The binder, an antibody Fv, covers a largely helical surface on a gamma-glutamylcyclotransferase family protein from Eubacteriales. Tyrosines and a valine form a hydrophobic patch there, with charged side chains and several loops nearby.

Target sequence: MKLYIAYGSNLNVEQMKHRCPTAKLVGTGTLENCILDFRCMSSLAFATIHSKVGHYVPVAYWEIDRTAEYTLDVYEGYPRLYDKQLLPITKDGKTQKAIIYVMNELATPGLPSRSYVQTIYKGYLDLGLNVKDLEKICENCGFSLRDML

Starting design: VH: DVQLQESGPSLVKPSQTLSLTCSVTGDSGFIGLISWIRKFPGNRLEYMGYVTDKGFVNYNPSLKSRISITRDTSKNQYYLDLNSVTTEDTATYYCANFFTGYWGQGTLVTVSA VL: DIVLTQSPATLSVTPGNSVSLSCRASQSVDPFLHWYQQKSHESPRLLIKFVSTLQSGIPSRFSGSGSGTDFTLSINSVETEDFGMYFCQQLGSGQFTFGGGTKLEIK

Backbone model:
């Protein structure tokens, strides 16, 4: 079993249950010194993160097995669209490494689809994450969360 | 529940382009990936390719020169184009997600002069 | 290319008896193998995913096993509704290929 960090549409519990039925939600938290934006390689933009001191990104932690990781690799277009990294995190007083998908550095800012944003928003509601954080992310990317709902 | 349904012409002439649509209804936020499969007379199944909601595509190499799989996320529709068809392309065409197990009902396409 | 060879091509069985269907891969695909049922005029129905995980809504008389290149679908106490085609599918390569199928028919 491995730990996986979700910050985009895989915050949506129903989506994760369909994509990775063996995955178990083990908690939520924040990635410190990161900022989230929306970037694309072709037409539509999708969520990714960058280093940014003093900022944070709300996240969920999933426990995944080998078949769930394979399925995520397919959905994320790894390695072409997203790269897969190991990020050290501290959980319950212990440091461990977690899988995170981060978009290719060649990706440029772009506008996400309405349905993608709505999926992320539902994930915030499902997990009790602060919707004001998502509102700020959208504003920083040049669009209003409310216009997407 | 999620429902998938194929639509398009049932008859296509040789050398034309076969174009099919897979419409996803219900809880469409979970489908995320659509594959195209065909069943030939004689019950042989052939994987054709897939596209994800993020736009990543994979094609069967035997079809790569003739196939295009695309999507329109605003309509929850996924498209198959197969160029330069011959009578050997006569089959029942399905769209599906192999990870969730959702399949469309299938549509028979006959390629005939 | 990974080739999946299903055997036997046809299996005749009396309802109530148990059967095993074989799928052999030309290379290891473990655990990335699915089993489907397809009845006449219907779409394929996913039975077993990743070798041995029973799909939701599928009767427990269906089970899957195997490792490496050799995989088995077992049906304990075949019912009349189980007759039809059965396919294996590998997902262990970039190509999601299917086997040639086994026809399960009434004896």
């Amino acid at each position: 079993m491995k730990l996986y960090i979700a910050y985009g549409s895989n915050l949506n519990v129903e989506q994760m249950k369909h994509r990775c039925p063996t995955a178990k939600l083990v908690g939520t938290g924040t990635l410190e010194n990161c900022i989230l934006d929306f970037r694309c390689m072709s037409s539509l933009a999708f969520a990714t993160i960058h280093s940014k001191v003093g900022h944070y990104v709300p996240v969920a932690y999933w426990e995944i097995d080998r078949t769930a990781e394979y399925t995520l690799d397919v959905y994320e277009g790894y390695p072409r669209l997203y790269d897969k990294q190991l990020l050290p995190i501290t959980k319950d007083g212990k440091t461990q490494k977690a899988i995170i998908y981060v978009m290719n550095e060649l990706a440029t800012p772009g506008l996400p689809s309405r349905s993608y944003v709505q999926t992320i928003y539902k994930g915030y509601l499902d997990l009790g994450l602060n919707v004001k954080d998502l509102e700020k992310i959208c504003e920083n990317c040049g669009f209003s969360l409310r216009d997407m709902l | 529940d999620v429902q998938l349904q194929e639509s398009g012409p049932s008859l296509v002439k040789p050398s034309q382009t076969l174009s099919l649509t897979c419409s996803v209804t219900g809880d469409s936020g979970f489908i995320g990936l659509i594959s195209w499969i065909r069943k030939f007379p004689g019950n042989r199944l052939e994987y054709m390719g897939y596209v994800t909601d993020k736009g990543f595509v994979n094609y069967n190499p035997s079809l790569k020169s003739r196939i295009s799989i695309t999507r329109d996320t605003s309509k929850n529709q996924y498209y198959l184009d197969l160029n330069s068809v011959t009578t050997e392309d006569t089959a029942t065409y399905y769209c599906a997600n192999f990870f969730t197990g959702y399949w469309g009902q299938g549509t028979l396409v006959t390629v005939s002069a | 290319d990974i080739v999946l060879t299903q055997s036997p091509a046809t299996l005749s069985v009396t309802p109530g008896n148990s059967v095993s269907l074989s799928c052999r891969a030309s290379q290891s695909v473990d655990p990335f193998l699915h089993w489907y049922q397809q009845k006449s005029h219907e779409s394929p129905r996913l039975l077993i995913k990743f070798v041995s995980t029973l799909q939701s809504g599928i009767p427990s008389r269906f089970s899957g096993s195997g490792s490496g290149t050799d995989f088995t679908l077992s049906i304990n106490s075949v019912e009349t509704e189980d007759f039809g085609m059965y396919f294996c599918q590998q997902l262990g390569s970039g190509q999601f290929t299917f086997g040639g199928g086994t026809k399960l028919e009434i004896k």

All structures are computed, and whether a mutation raises or lowers binding is a prediction that no experiment has checked. Numbering runs sequentially along each chain, without an antibody scheme. Binder residues are marked heavy-chain or light-chain, and unmarked residues belong to the target. Each design is built on and compared with the reference, the best so far, which at first is the starting design.

What does heavy-chain F30G do? The phenylalanine, in CDR-H1, lies against the target's Glu14, Gln15 and His18. Predicted affinity is about the same, so the mutation is not kept. Glycine gives up that packing but forms a backbone hydrogen bond to Arg19, and heavy-chain Asp27 no longer sits near the like-charged Glu14. These changes may offset one another.

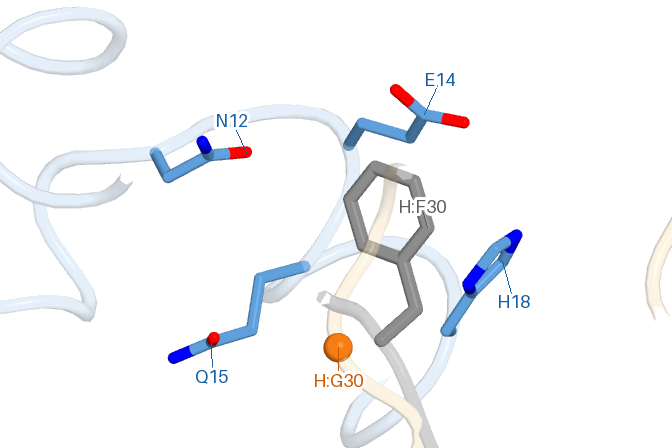
Heavy-chain F30G, with the old side chain in gray, the new residue in orange, and target Asn12, Glu14, Gln15 and His18 in blue. Dashes in these pictures mark polar contacts in a single prediction; the discussion ignores those that don't recur across predictions.

What follows from heavy-chain Y50N and F99L with light-chain D30T and F50A? Heavy-chain Tyr50 rests on Val74, and heavy-chain Phe99 on Tyr70, Thr71, Val74 and Tyr75. Light-chain Asp30 grazes Arg66, while light-chain Phe50 meets Thr67. Predicted affinity is far lower, and the binder cannot be placed reliably. Removing three aromatic rings from one helical face may cost too much packing.

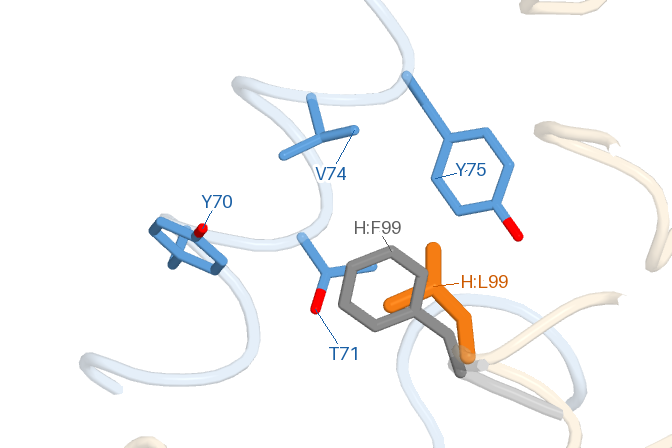
Heavy-chain F99L, overlaid on the reference pose, with target Tyr70, Thr71, Val74 and Tyr75.

How does heavy-chain F99L fare alone? This CDR-H3 ring spans Tyr70, Thr71, Val74 and Tyr75. Predicted affinity hardly changes, and the reference stays. Leucine reaches the same residues, apparently supplying enough hydrophobic surface here. Light-chain Phe50 picks up Tyr70, while heavy-chain Thr100 and Tyr102 lose their packing against His18.

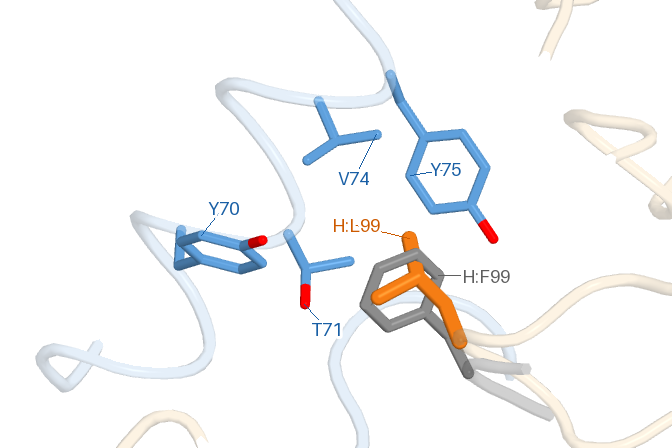
Heavy-chain F99L beside target Tyr70, Thr71, Val74 and Tyr75.

What about heavy-chain G29P, L33Y and Y50K with light-chain G92D? In that order, the heavy-chain residues skim Gln15, press on Tyr75 and cover Val74; the light-chain glycine has no consistent partner. The design has far lower predicted affinity and no dependable pose. Extra bulk and a charge beside the hydrophobic patch could be responsible, though no mutation is isolated.

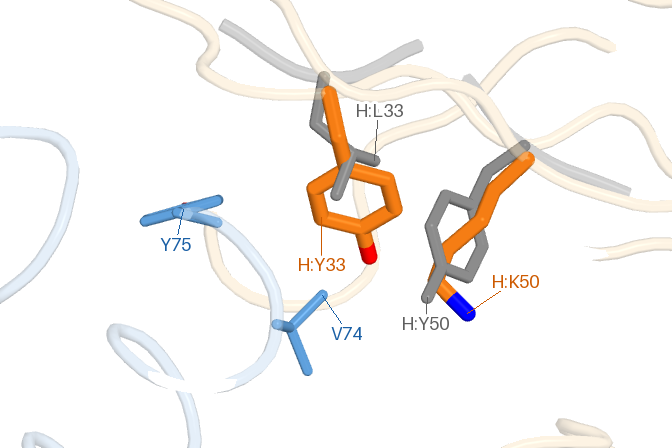
Heavy-chain L33Y and Y50K with target Val74 and Tyr75.

What happens when heavy-chain D53V and F99H join light-chain P31Q and F32W? Heavy-chain Asp53 brushes Arg19 and Phe46, and heavy-chain Phe99 sits on the hydrophobic patch. Light-chain Pro31 just reaches Arg66 and Thr67, and light-chain Phe32 leans on Tyr70. Predicted affinity comes out far lower. With no trustworthy pose, contacts cannot explain why, although a polar histidine may suit the patch poorly.

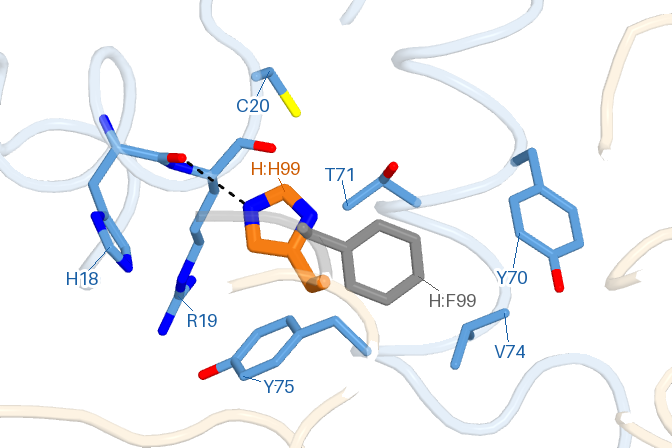
Heavy-chain F99H among target residues including His18, Arg19, Tyr70, Val74 and Tyr75.

What is the effect of light-chain F96D? This CDR-L3 phenylalanine makes only glancing contact with Tyr70. Predicted affinity is far lower, and the binder's position becomes uncertain. This part of CDR-L3 commonly packs between the two antibody domains, so a charge here may disturb the support beneath the binding loops.

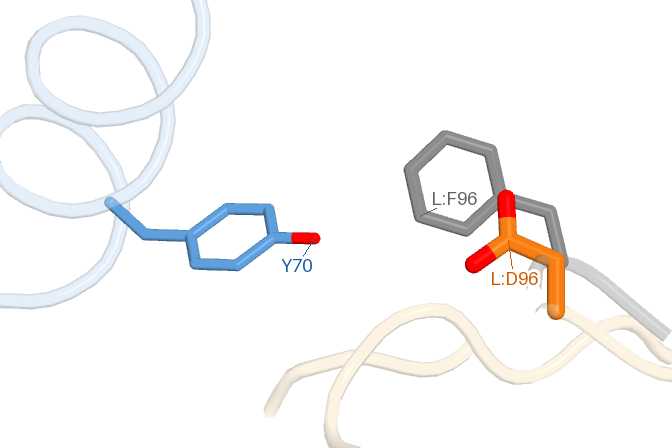
Light-chain F96D next to target Tyr70.

What does heavy-chain D53E change? The aspartate, in CDR-H2, only brushes Arg19 and Phe46. Predicted affinity is higher, and this design becomes the reference. Glutamate forms a salt bridge with Arg19, although heavy-chain Tyr102 loosens from His18. The extra methylene group probably brings the same negative charge within reach of the arginine.

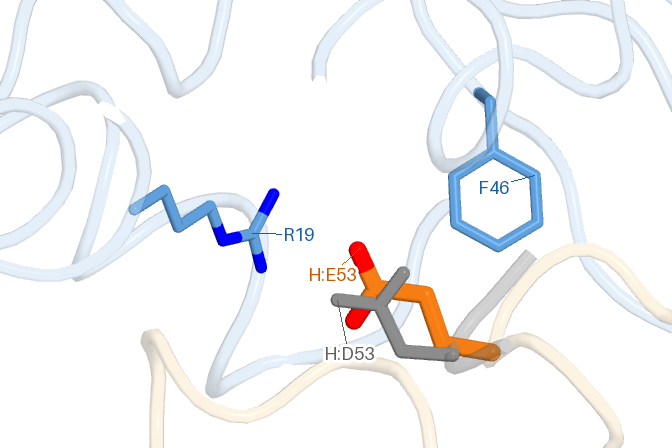
Heavy-chain D53E with target Arg19 and Phe46.

How does heavy-chain G29S fare with light-chain F32Q, K49F and S93T? Heavy-chain Gly29 skims Gln15 and Arg19. Light-chain Phe32 rests on Tyr70, light-chain Lys49 in the framework grazes His18 and Pro21, and light-chain Ser93 has no lasting contact. Predicted affinity is lower, so none is kept. The new phenylalanine lies against Pro21 and glutamine still meets Tyr70, but an amide may replace the aromatic ring poorly.

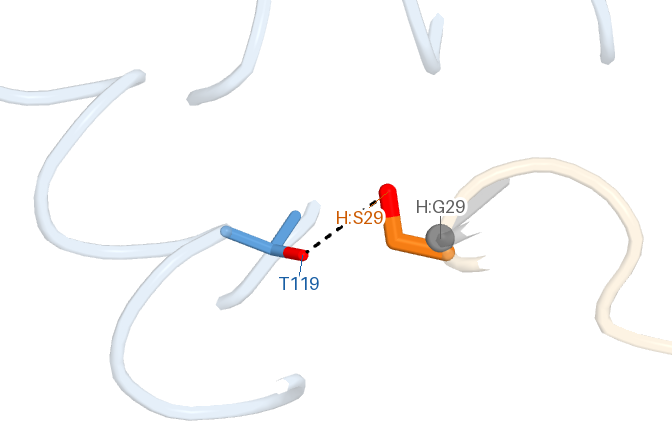
Heavy-chain G29S near target Thr119.

What comes of heavy-chain F30Y? In this reference, the phenylalanine contacts Gln15 and His18 and has a backbone hydrogen bond to Arg19. Predicted affinity stays roughly level, and the reference is unchanged. Tyrosine keeps those contacts and adds Asn12 and Glu14. Since glycine also makes little difference, side-chain packing at this position seems to count for little.

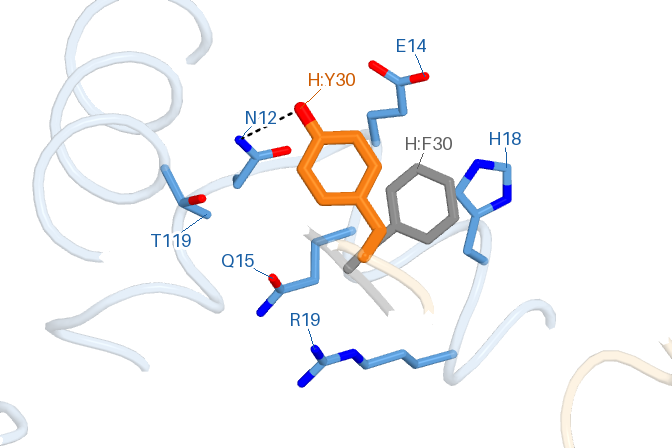
Heavy-chain F30Y with target Asn12, Glu14, Gln15, His18, Arg19 and Thr119.

What if heavy-chain G29D, F30S and E53L accompany light-chain D30E? The glycine skims Gln15 and Arg19, the phenylalanine covers Gln15 and His18, and the glutamate pairs with Arg19. Light-chain Asp30 has a backbone hydrogen bond to Arg66. The result is far lower predicted affinity. The new aspartate hydrogen-bonds to Thr119 and leucine meets Phe46, but the bonds to Arg19 and Arg66 disappear. Losing the salt bridge is a plausible contributor.

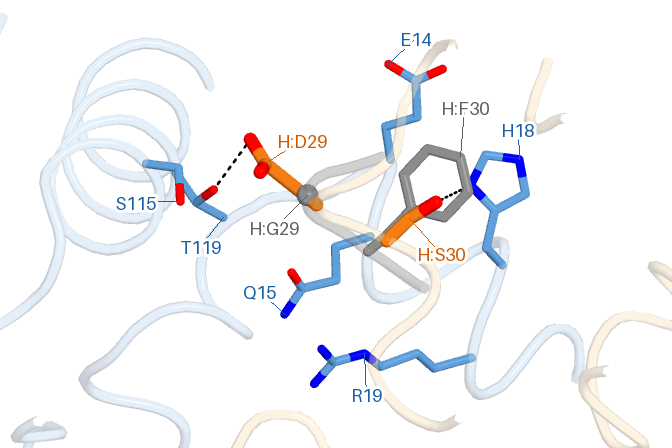
Heavy-chain F30S and G29D with target Glu14, Gln15, His18, Arg19, Ser115 and Thr119.

How does heavy-chain F99L behave with heavy-chain Glu53 in place? The ring still spans Tyr70, Thr71, Val74 and Tyr75. This time predicted affinity is lower, and the reference stands. Leucine holds only Val74 and Tyr75, and heavy-chain Phe30 loses its backbone bond to Arg19. New light-chain packing on Tyr70 apparently falls short of compensating, which suggests that this mutation's effect depends on its surroundings.

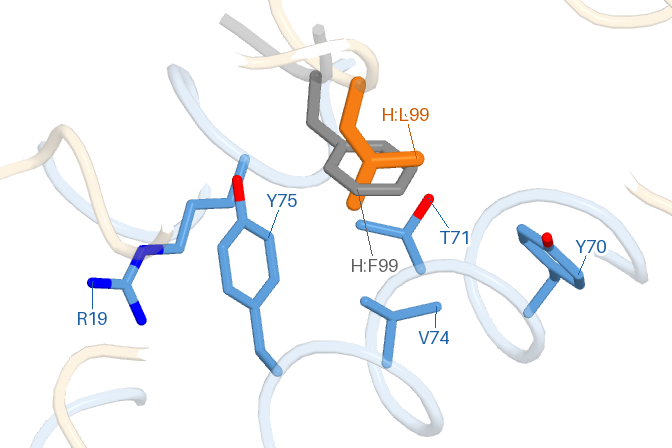
Heavy-chain F99L with target Arg19, Tyr70, Thr71, Val74 and Tyr75.

What results from heavy-chain I31S and Y102F with light-chain F32Y and K49E? Heavy-chain Ile31 makes a backbone hydrogen bond to Tyr75, and heavy-chain Tyr102 brushes His18. Light-chain Phe32 lies on Tyr70, while light-chain Lys49 just reaches His18 and Pro21. Predicted affinity is far lower. No reliable complex emerges, so contacts cannot separate the charge reversal from the other changes.

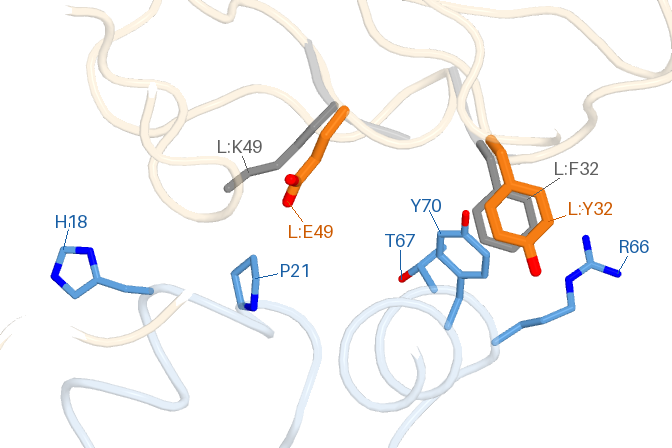
Light-chain F32Y and K49E, overlaid on the reference pose, with target His18, Pro21, Arg66, Thr67 and Tyr70.

What does heavy-chain N97S do? The asparagine, in CDR-H3, hydrogen-bonds to Tyr75. This one mutation leaves predicted affinity far lower. Serine makes no stable target contact, and the backbone bonds from heavy-chain Ile31 to Tyr75 and heavy-chain Phe30 to Arg19 also vanish. Serine is probably too short to make a bond that helps seat the neighbouring loop.

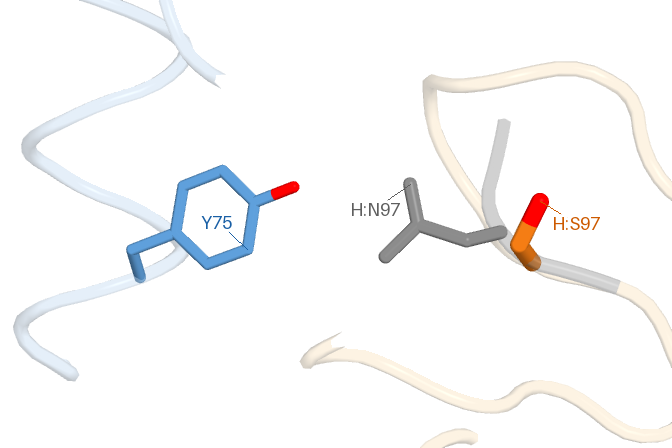
Heavy-chain N97S beside target Tyr75.

What about heavy-chain G29I, I31F and F99L with light-chain P31I? The glycine skims Gln15 and Arg19, the isoleucine has its backbone bond to Tyr75, and the phenylalanine covers the hydrophobic patch. The light-chain proline rests on Arg66. Predicted affinity is higher, and all four mutations pass into the new reference.

Heavy-chain Ile29 now packs against Glu14 and Gln15, and light-chain Ile31 stays on Arg66, which gains a salt bridge with light-chain Asp30. Heavy-chain Tyr102 regains His18, and light-chain Phe50 adds Tyr70. These gains may outweigh the losses, since heavy-chain Phe31 has no consistent contact and heavy-chain Leu99 holds only Val74 and Tyr75. No single mutation can take the credit.

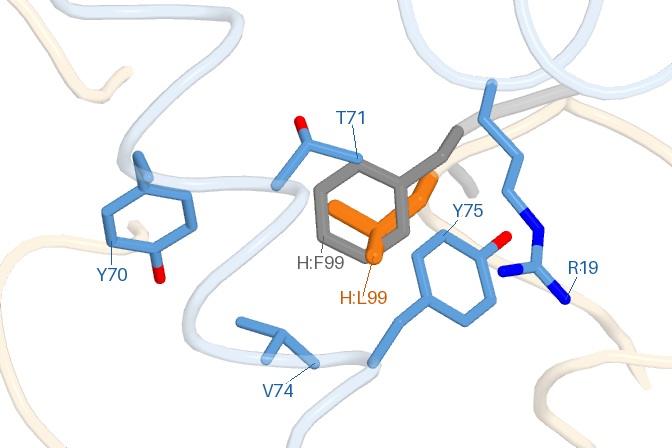
Heavy-chain F99L among target Arg19, Tyr70, Thr71, Val74 and Tyr75.

How do heavy-chain F30R and K54N fare with light-chain K49T and F50G? Heavy-chain Phe30 touches His18, while heavy-chain Lys54 lies along Phe46 and Tyr82 and pairs with Glu76. Light-chain Lys49 grazes Pro21, and light-chain Phe50 covers Thr67 and Tyr70. Predicted affinity ends up far lower. Arginine reaches Tyr116 and Thr119, and asparagine hydrogen-bonds to the backbone of Tyr75 and Glu76. These contacts seemingly cannot replace the lost salt bridge and light-chain aromatic packing.

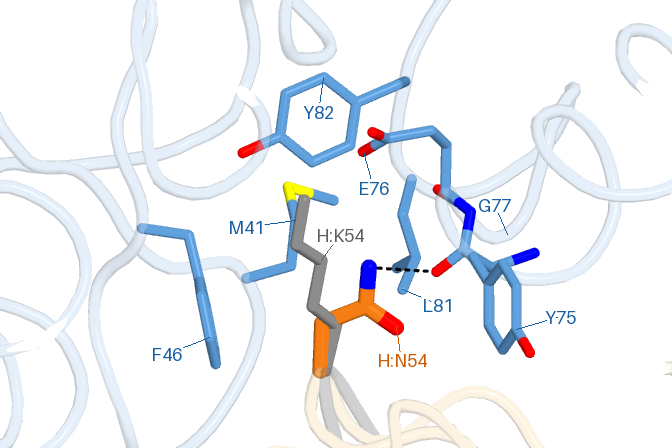
Heavy-chain K54N with target residues including Phe46, Tyr75, Glu76, Leu81 and Tyr82.

What follows from heavy-chain I29L, K54F and Y102I with light-chain K49Y? Heavy-chain Ile29 contacts Glu14 and Gln15, heavy-chain Lys54 pairs with Glu76, heavy-chain Tyr102 meets His18, and light-chain Lys49 brushes Pro21. Predicted affinity is far lower, and the reference stays. Phenylalanine nestles among Met41, Phe46, Glu76, Leu81 and Tyr82 but cannot form the salt bridge. Leucine shifts to Thr119, the new tyrosine meets Pro21, and His18 loses packing. Covering Glu76 without a countercharge may be part of the cost.

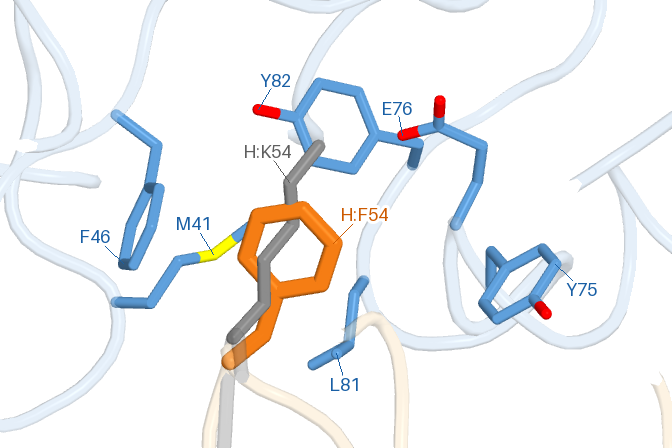
Heavy-chain K54F with target Met41, Phe46, Tyr75, Glu76, Leu81 and Tyr82.

The best design overall carries heavy-chain G29I, I31F, D53E and F99L with light-chain P31I. Its predicted affinity is far higher than the starting design's, and its interface is modelled with confidence.

Final design: VH: DVQLQESGPSLVKPSQTLSLTCSVTGDSIFFGLISWIRKFPGNRLEYMGYVTEKGFVNYNPSLKSRISITRDTSKNQYYLDLNSVTTEDTATYYCANFLTGYWGQGTLVTVSA VL: DIVLTQSPATLSVTPGNSVSLSCRASQSVDIFLHWYQQKSHESPRLLIKFVSTLQSGIPSRFSGSGSGTDFTLSINSVETEDFGMYFCQQLGSGQFTFGGGTKLEIK

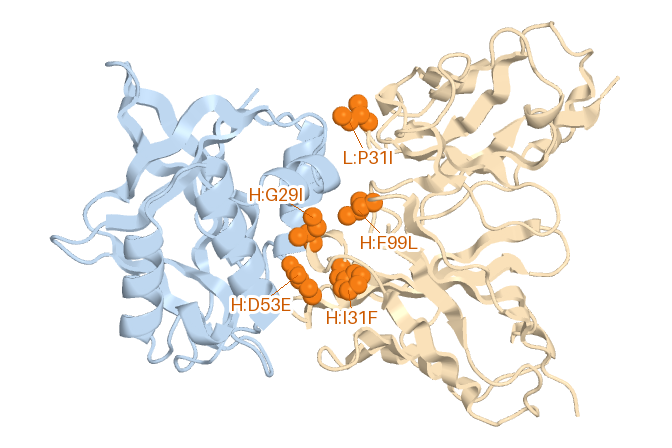
The final complex, with the target in pale blue, the binder in pale orange, and side chains that differ from the start as orange spheres.

Against this target, the predictions favor hydrophobic cover over Tyr70, Val74 and Tyr75, supplied by heavy-chain Tyr50 and Leu99 and light-chain Phe32, Phe50 and Leu91, together with polar side chains long enough to reach their partners. Single mutations support heavy-chain Asn97 for the hydrogen bond to Tyr75 and heavy-chain Glu53 for the salt bridge to Arg19. Combined mutations point, less firmly, to a positive charge at heavy-chain position 54 facing Glu76, an aspartate at light-chain position 30 facing Arg66, and an isoleucine at heavy-chain position 29.

Heavy-chain position 30 tolerates both glycine and tyrosine. The predictions argue against shortening heavy-chain Asn97, replacing light-chain Phe96 with an acid, stripping several aromatic rings at once, or trading a salt bridge for extra packing.